Biochemist: How does a nanobody grip a surface that mixes positive charges, exposed hydrophobic side chains and loops with polar backbone groups? That is the problem at this site on the Gll3982 protein from Gloeobacter violaceus.

The target sequence is: MSMQTVIGMLREEVSAKLATHPPTAELIVQDPKLLFGKPTVFGTRLSVELLLEGLAGGRTPEQLMRSYPTLYPEGLEAAIAFAEGLPAMHPLAGLLAQYRALCR

The starting nanobody is: QVQLVESGGGLVQAGDSLRLSCAASGRTLDDYDMGWFRQALGKEREFVAVILAGGGSTYYTDSVKGRFTISRDNAKNTVYLQMNSLKPEDTAVYYCARADLTSLGMLNEVDDYDYWGQGTQVTVSS

Predicted complex (target, then binder):
């Protein structure tokens, strides 16, 4: 299946999901059968950790979406929101704090 | 297009160590989960180890835990498999592979990977 076809199908699935269930938090899944249970963006192999490491390392959201063609804006938003809901001592919360410091 | 080339295989005795290398060209490996598989004569290609791009987490098949270590050096665009305490049962052709960004599998299956090296033979005599 081509990358373009995968992206098109994914956009349809995400749009349908958000039309009936608006919180983007539903776009983060924790499936033991996907990346060993790491929180990931729905329909992709992109972990919250991978995306936050990119942001904390100085990549912009636009640069991430160029690097990862399956990344969609709502998914990145969901990954950030997921980390916002974690305790401050959680490693993902630390990565988010690093990203926010770069944005100041 | 990425090209993966394994090296470091050879004939060794039980208890010896070997370090396999997987050098990539054409594209960087930085953003990709990377795995090692092996195929013994007459058997299917089986998962050995994976290193994730995110967090650098590593996972191993049970029979190699504590003996094998997967690692990566992004500056050299290379993935390694350090194999210690080798056993005759480790005899196989070892393959390096890049995980397919579009696959939603468990990373322990051949179908989760879209580019493969040609393999390097490891033979462990008793």
């Amino acid at each position: 299946m081509s990358m373009q076809t995968v992206i098109g199908m994914l956009r349809e699935e995400v749009s349908a999901k958000l039309a009936t269930h608006p919180p983007t938090a539903e776009l983060i899944v924790q499936d033991p059968k996907l990346l060993f249970g790491k929180p990931t963006v729905f329909g992709t192999r992109l972990s919250v950790e991978l995306l936050l490491e990119g942001l904390a390392g100085g990549r912009t959201p636009e640069q991430l979406m160029r690097s990862y063609p399956t990344l969609y804006p709502e998914g990145l938003e969901a990954a950030i929101a997921f980390a916002e809901g974690l305790p401050a001592m959680h490693p993902l919360a630390g990565l988010l704090a690093q990203y926010r410091a770069l944005c100041r | 297009q990425v090209q993966l080339v394994e090296s470091g295989g050879g004939l060794v005795q039980a208890g010896d160590s070997l370090r396999l290398s997987c050098a990539a060209s054409g594209r960087t490996l930085d953003d990709y989960d990377m795995g090692w598989f092996r195929q013994a004569l007459g058997k299917e290609r089986e998962f050995v180890a994976v290193i994730l791009a995110g967090g650098g987490s590593t996972y191993y098949t049970d029979s190699v835990k504590g003996r094998f270590t997967i690692s990566r050096d992004n500056a050299k665009n290379t993935v390694y498999l350090q194999m210690n305490s080798l056993k005759p049962e480790d005899t196989a052709v070892y393959y390096c592979a890049r995980a397919d960004l579009t696959s939603l599998g468990m990373l322990n299956e051949v179908d989760d990977y879209d580019y493969w090296g040609q393999g390097t033979q490891v033979t462990v005599s008793s």

Structural biologist: It has to cover the greasy patches without stranding polar groups away from water. All the structures and binding outcomes we discuss are computed predictions, and none comes from an assay. Residues are numbered sequentially along each chain, not by an antibody scheme. Each mutant is compared with the parent sequence, meaning the best design so far.

Biochemist: What does D100→T do in the nanobody's CDR3?

Structural biologist: Predicted binding is reduced. The backbone of D100 hydrogen-bonds to target R45, whereas threonine only grazes that arginine. Losing a negative charge near R45, or adding a branch beside the backbone, may be responsible. D100 stays.

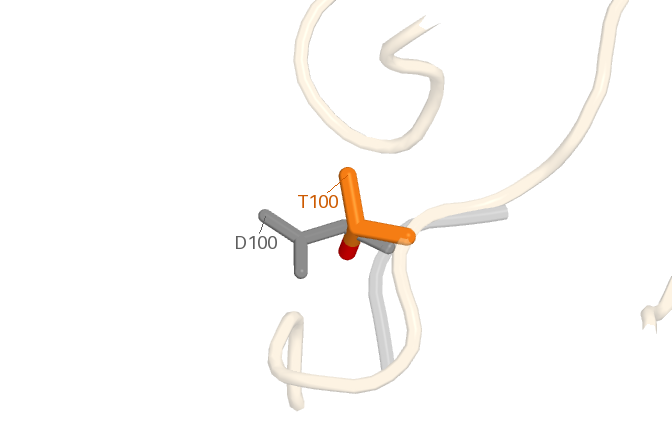
D100→T, with the old side chain gray and the new one orange; target residues, blue in close-ups, are too distant to be drawn here. The close-ups each come from a single predicted structure, whose polar contacts are dashed; some don't hold up in repeat predictions, and the text doesn't count them.

Biochemist: And L101→E with L107→G, both in CDR3?

Structural biologist: This mutant is a better predicted binder and becomes the parent sequence. L101 only brushes target R45, P69 and T70, while glutamate rests against target M3. L107 lies against R45, which glycine hardly reaches. Elsewhere, binder M106 gains contact with target F36, and binder L104 loses contact with target L34. Glycine may let the loop settle differently, but this pair cannot tell us which substitution helps.

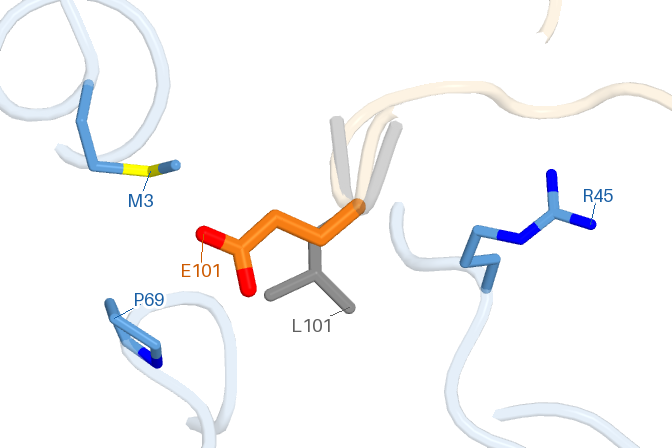
L101→E with target M3, R45 and P69.

Biochemist: What about A99→T, near the start of CDR3?

Structural biologist: The calculation disfavors it. Alanine scarcely meets target R45, and threonine presses against it. The extra bulk may disturb an arginine that already has several polar partners on the binder, so alanine is retained.

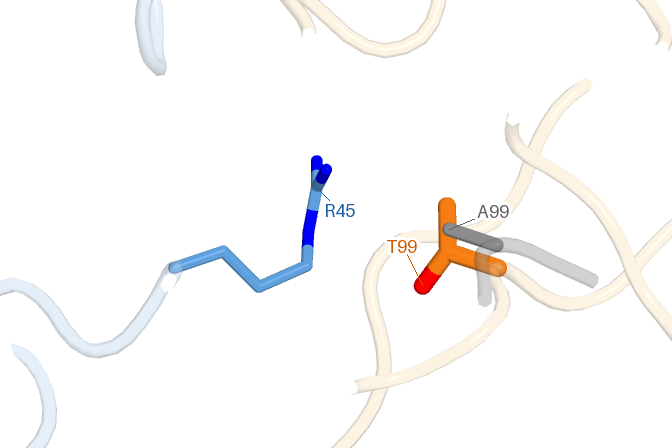
A99→T with target R45.

Biochemist: Suppose A53→E in CDR2 comes with D100→K in CDR3.

Structural biologist: That is expected to reduce affinity greatly. In the parent sequence, A53 lightly touches target L50 and E53, and D100 now only skims target R45. The mutant cannot be placed reliably, so its contacts are unknown. Repulsion is plausible at either position, with an acid near target E53 and a lysine near R45. Neither substitution is kept.

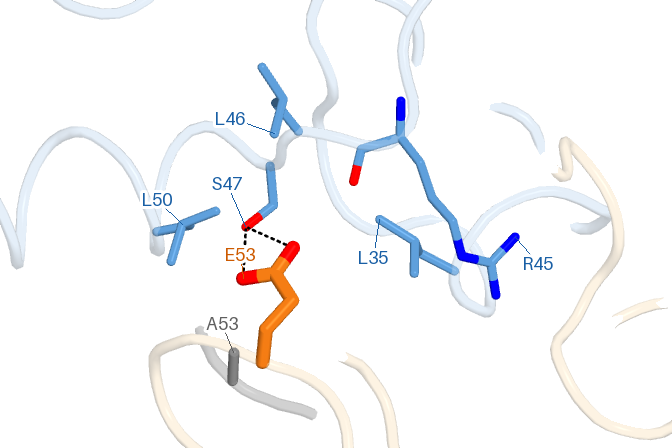
A53→E with target L35, R45, L46, S47 and L50.

Biochemist: How do D33→Y in CDR1 and G105→V in CDR3 fare together?

Structural biologist: They give a much poorer predicted binder and are dropped. In the parent sequence, D33 forms a salt bridge with target R45, and the G105 backbone hydrogen-bonds to the same arginine. Tyrosine removes the charge, and valine restricts the backbone. Either could be damaging, but there is no trustworthy model of this complex to consult.

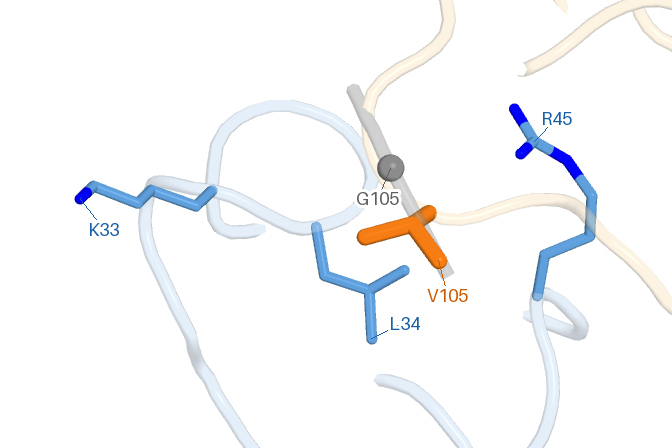
G105→V, laid onto the parent sequence's pose, with target K33, L34 and R45.

Biochemist: What happens with D31→F in CDR1 and S57→Y in CDR2?

Structural biologist: The pair is predicted to diminish binding and is set aside. D31 makes a salt bridge with target R59 and both hydrogen-bonds to and leans on target Y68. Phenylalanine simply lies against R59, S67 and Y68. Likewise, the hydrogen bond from S57 to target K38 gives way to tyrosine packing. Binder L52 picks up target F36, while binder E101 loses target M3. Aromatic contact seems a poor exchange for those polar bonds.

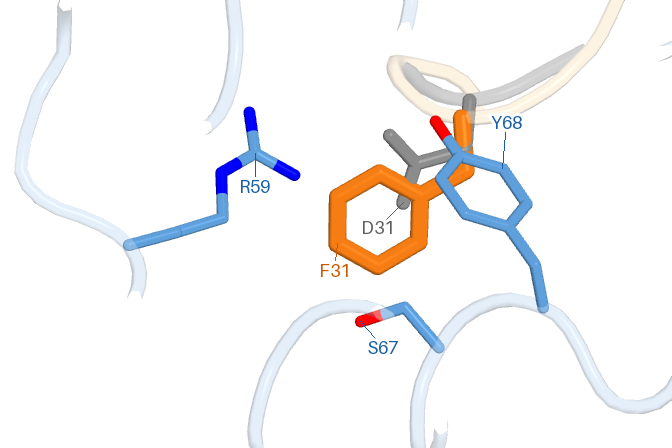
D31→F with target R59, S67 and Y68.

Biochemist: And D31→N by itself?

Structural biologist: Predicted binding is reduced. Asparagine preserves the hydrogen bond and packing with target Y68 but loses the salt bridge to target R59. Since the two side chains are nearly the same shape, the charge probably matters. D31 remains.

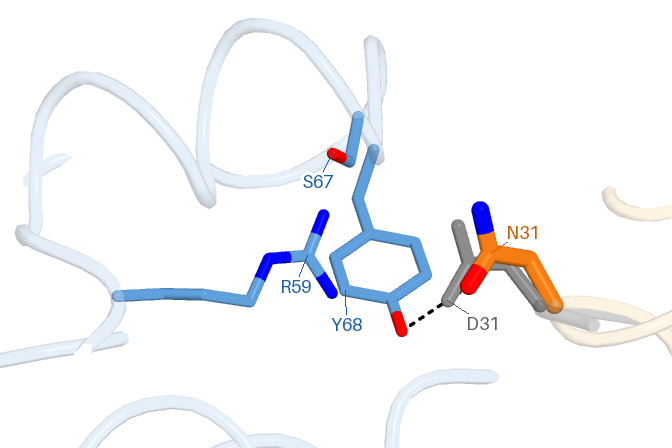
D31→N with target R59, S67 and Y68.

Biochemist: What comes of T102→F in CDR3?

Structural biologist: It is expected to reduce affinity, so threonine stays. T102 sits against M3 and V6 on a target helix. Phenylalanine keeps both and reaches target T70, but binder L52 loses target L35, and binder E101 loses M3. Accommodating the ring may shift the rest of the interface.

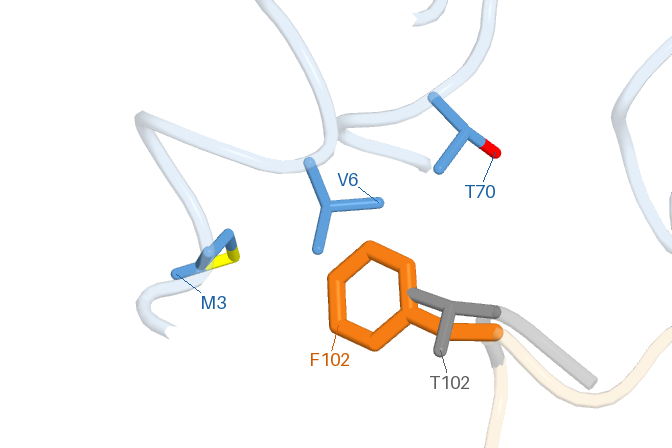
T102→F with target M3, V6 and T70.

Biochemist: Back at binder position 99, how about A99→P?

Structural biologist: That mutant is a poorer predicted binder and is discarded. Proline makes fuller contact with target R45 than alanine does, and binder S103 also closes against the arginine, while binder L52 loses target L35. As with threonine, more contact here brings no benefit, suggesting that a small side chain fits best.

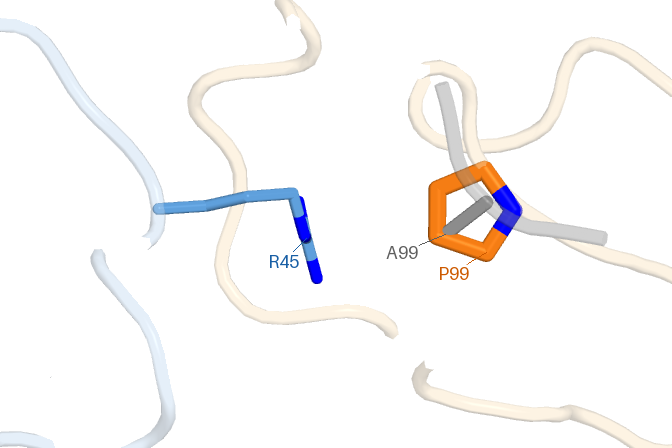
A99→P with target R45.

Biochemist: Take Y59→M in CDR2 together with M106→I in CDR3.

Structural biologist: Predicted binding is sharply reduced, and neither is carried forward. Y59 and M106 both lie against target F36, with M106 also touching target K33. No dependable arrangement emerges for the mutant. Removing an aromatic ring and adding a branched side chain could spoil the fit around F36, though their effects cannot be separated.

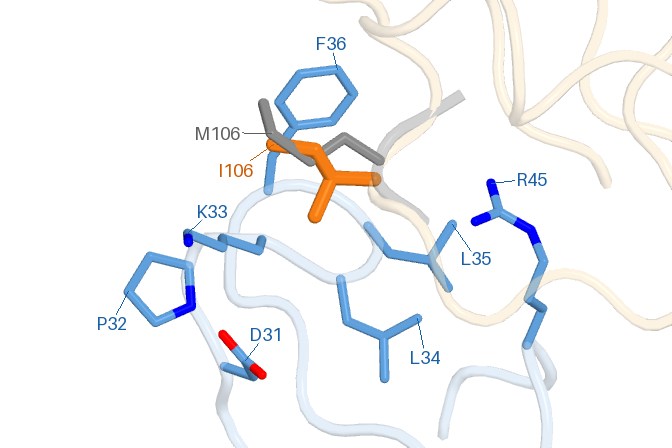
M106→I with the target's D31 through F36 and R45.

Biochemist: What does G107→P do in CDR3?

Structural biologist: It is strongly disfavored by the calculation. G107 has only glancing contact with target R45, and the mutant's position on the target is uncertain, so contacts do not explain this. Proline's ring may forbid a backbone shape that the loop needs. Glycine is kept.

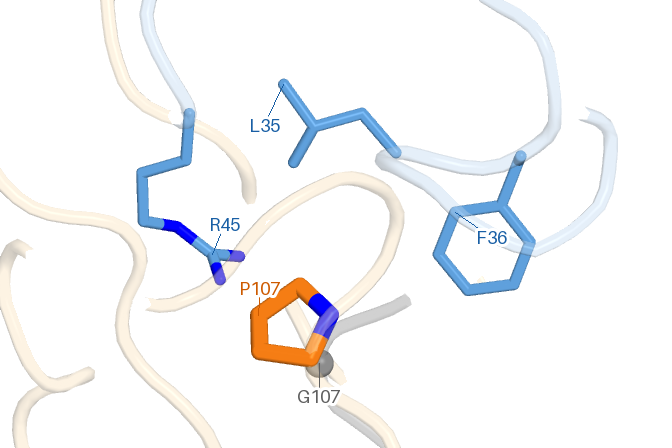
G107→P, laid onto the parent sequence's pose, with target L35, F36 and R45.

Biochemist: And if D31→N is combined with D100→E?

Structural biologist: The combination is predicted to diminish binding, so both aspartates stay. N31 retains its contacts with target Y68 and here hydrogen-bonds to target R59, but there is no salt bridge. E100, like D100, hardly engages target R45. The result fits the earlier cost of D31→N, and the longer acid does not rescue it.

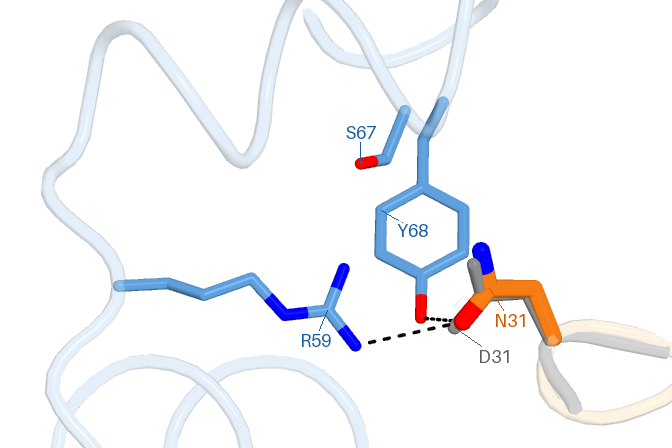
D31→N in the double mutant, with target R59, S67 and Y68.

Biochemist: How about D31→N with T102→W?

Structural biologist: This is a far poorer predicted binder and is not adopted. The parent sequence holds target R59 and Y68 through D31, and target M3 and V6 through T102, but the mutant finds no convincing placement. Since D31→N alone costs less, tryptophan probably adds to the damage, perhaps through bulk, as with phenylalanine.

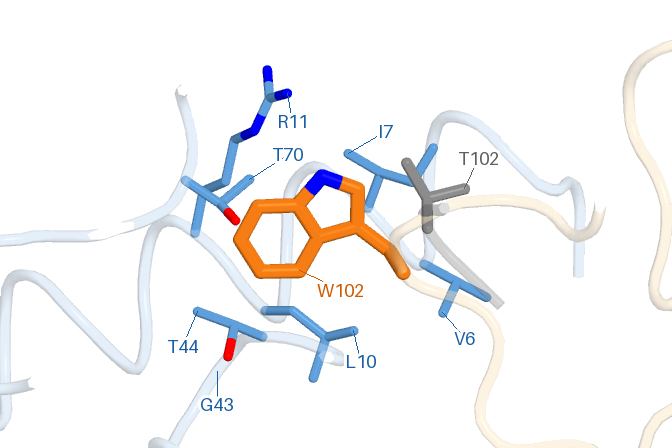
T102→W with target V6, I7, L10, R11, G43, T44 and T70.

Biochemist: What happens with M106→S in CDR3?

Structural biologist: It is predicted to boost binding greatly, and this mutant becomes the parent sequence. Methionine rests against target K33 and F36. Serine comes within hydrogen-bonding reach of the target backbone at P32, K33, L34, L35 and F36, and its own backbone bonds to that of K33. It also nestles against L35 and F36, while binder N108 gains contact with F36. A hydroxyl cannot make all those bonds at once, but it appears small enough to enter the loop and satisfy polar groups that methionine cannot.

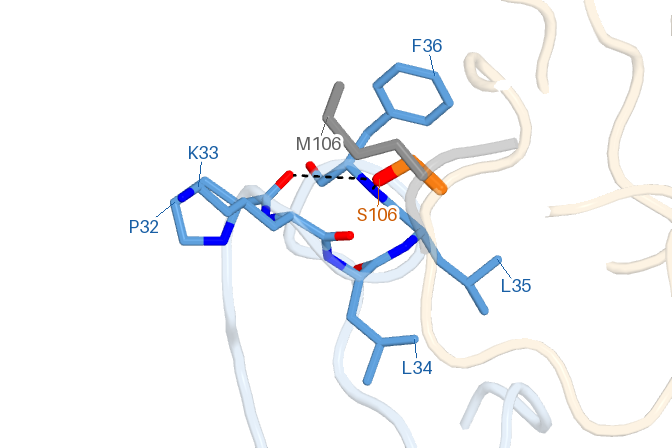
M106→S with target P32, K33, L34, L35 and F36.

Biochemist: And S106→V at that same position?

Structural biologist: Predicted binding is greatly reduced, so serine stays. Valine makes backbone-to-backbone hydrogen bonds with target K33 and L35 and touches K33 and F36, but the side-chain hydrogen bonds vanish. With methionine also inferior, the likely requirement is a compact side chain bearing a hydroxyl.

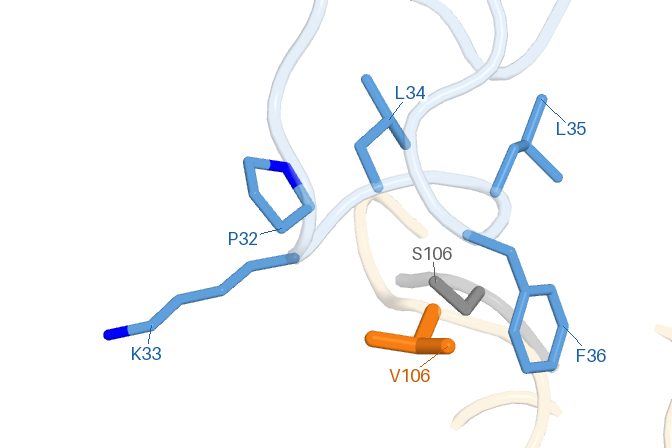
S106→V with target P32, K33, L34, L35 and F36.

Biochemist: What about its neighbor, G105→L?

Structural biologist: The calculation strongly disfavors it, and glycine is retained. In the current parent sequence, the G105 backbone hydrogen-bonds to target R45 and to the backbone of target L35. Leucine keeps only the R45 bond, and binder S106 loses its bonds to target P32 and L34. A side chain here seems to pry the two loops apart.

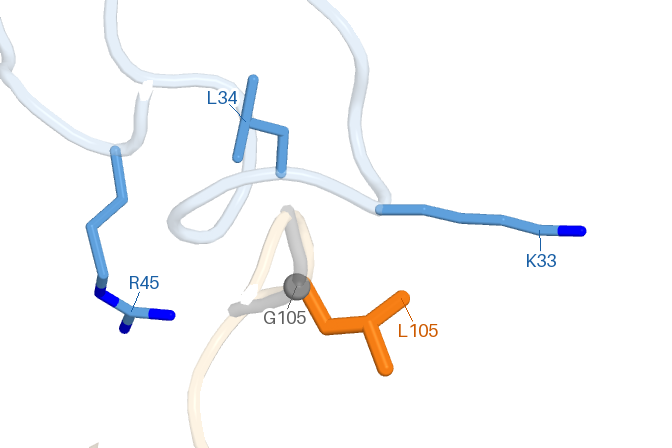
G105→L with target K33, L34 and R45.

Biochemist: And G107→L, which restores the starting residue?

Structural biologist: That is expected to reduce affinity substantially, so G107 stays. Leucine leans on target R45, which glycine barely reaches, and the binder's D100 backbone regains its bond to that arginine. However, binder S103 loses its side-chain bond to R45, and binder G105 loses its bonds to R45 and target L35. This single substitution shows glycine's value in the present background. Taken with proline, it suggests that the loop needs glycine's small size or backbone freedom.

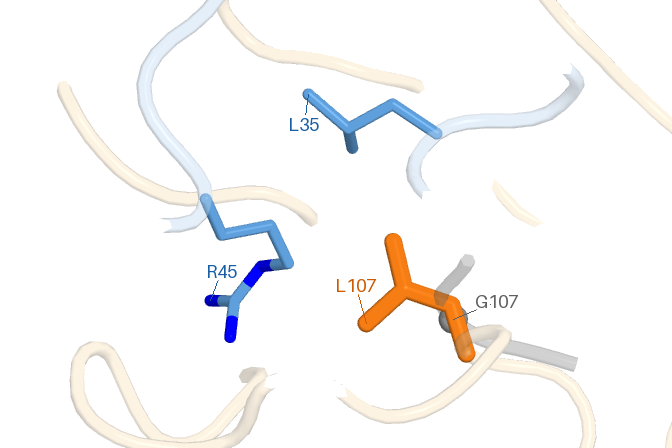
G107→L with target L35 and R45.

Biochemist: Which design comes out best overall?

Structural biologist: The one carrying L101→E, M106→S and L107→G. Its predicted binding is greatly improved over the start, and its interface is modelled with confidence.

Its sequence is: QVQLVESGGGLVQAGDSLRLSCAASGRTLDDYDMGWFRQALGKEREFVAVILAGGGSTYYTDSVKGRFTISRDNAKNTVYLQMNSLKPEDTAVYYCARADETSLGSGNEVDDYDYWGQGTQVTVSS

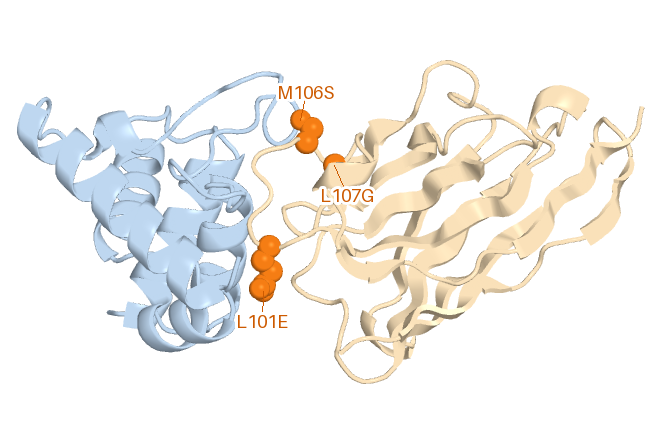
The whole final complex, with the target pale blue, the binder pale orange and side chains that differ from the start as orange spheres.

Biochemist: So what does this target want from a binder?

Structural biologist: The predictions favor a compact glycine-serine-glycine stretch at binder positions 105 to 107, presenting a hydroxyl to the target backbone from P32 to F36. They favor an acid at binder position 31, facing target R59. Target R45 is held by a salt bridge from binder D33 and hydrogen bonds from S103 and G105, with A99 and D100 best left as they are.

Around this polar core, binder V50, Y59 and N108 cover target F36, binder L52 meets target L35 and K38, and the modestly sized T102 suits target M3 and V6. Binder E101 also touches M3, although its own contribution is never isolated.

The calculations argue against neutralizing D31, enlarging A99, putting large aromatics at 102 or hydrophobic side chains at 106, and replacing the glycines at 105 and 107 with bulky or rigid residues. They disfavor extra packing that comes at the expense of the hydrogen bonds and salt bridges.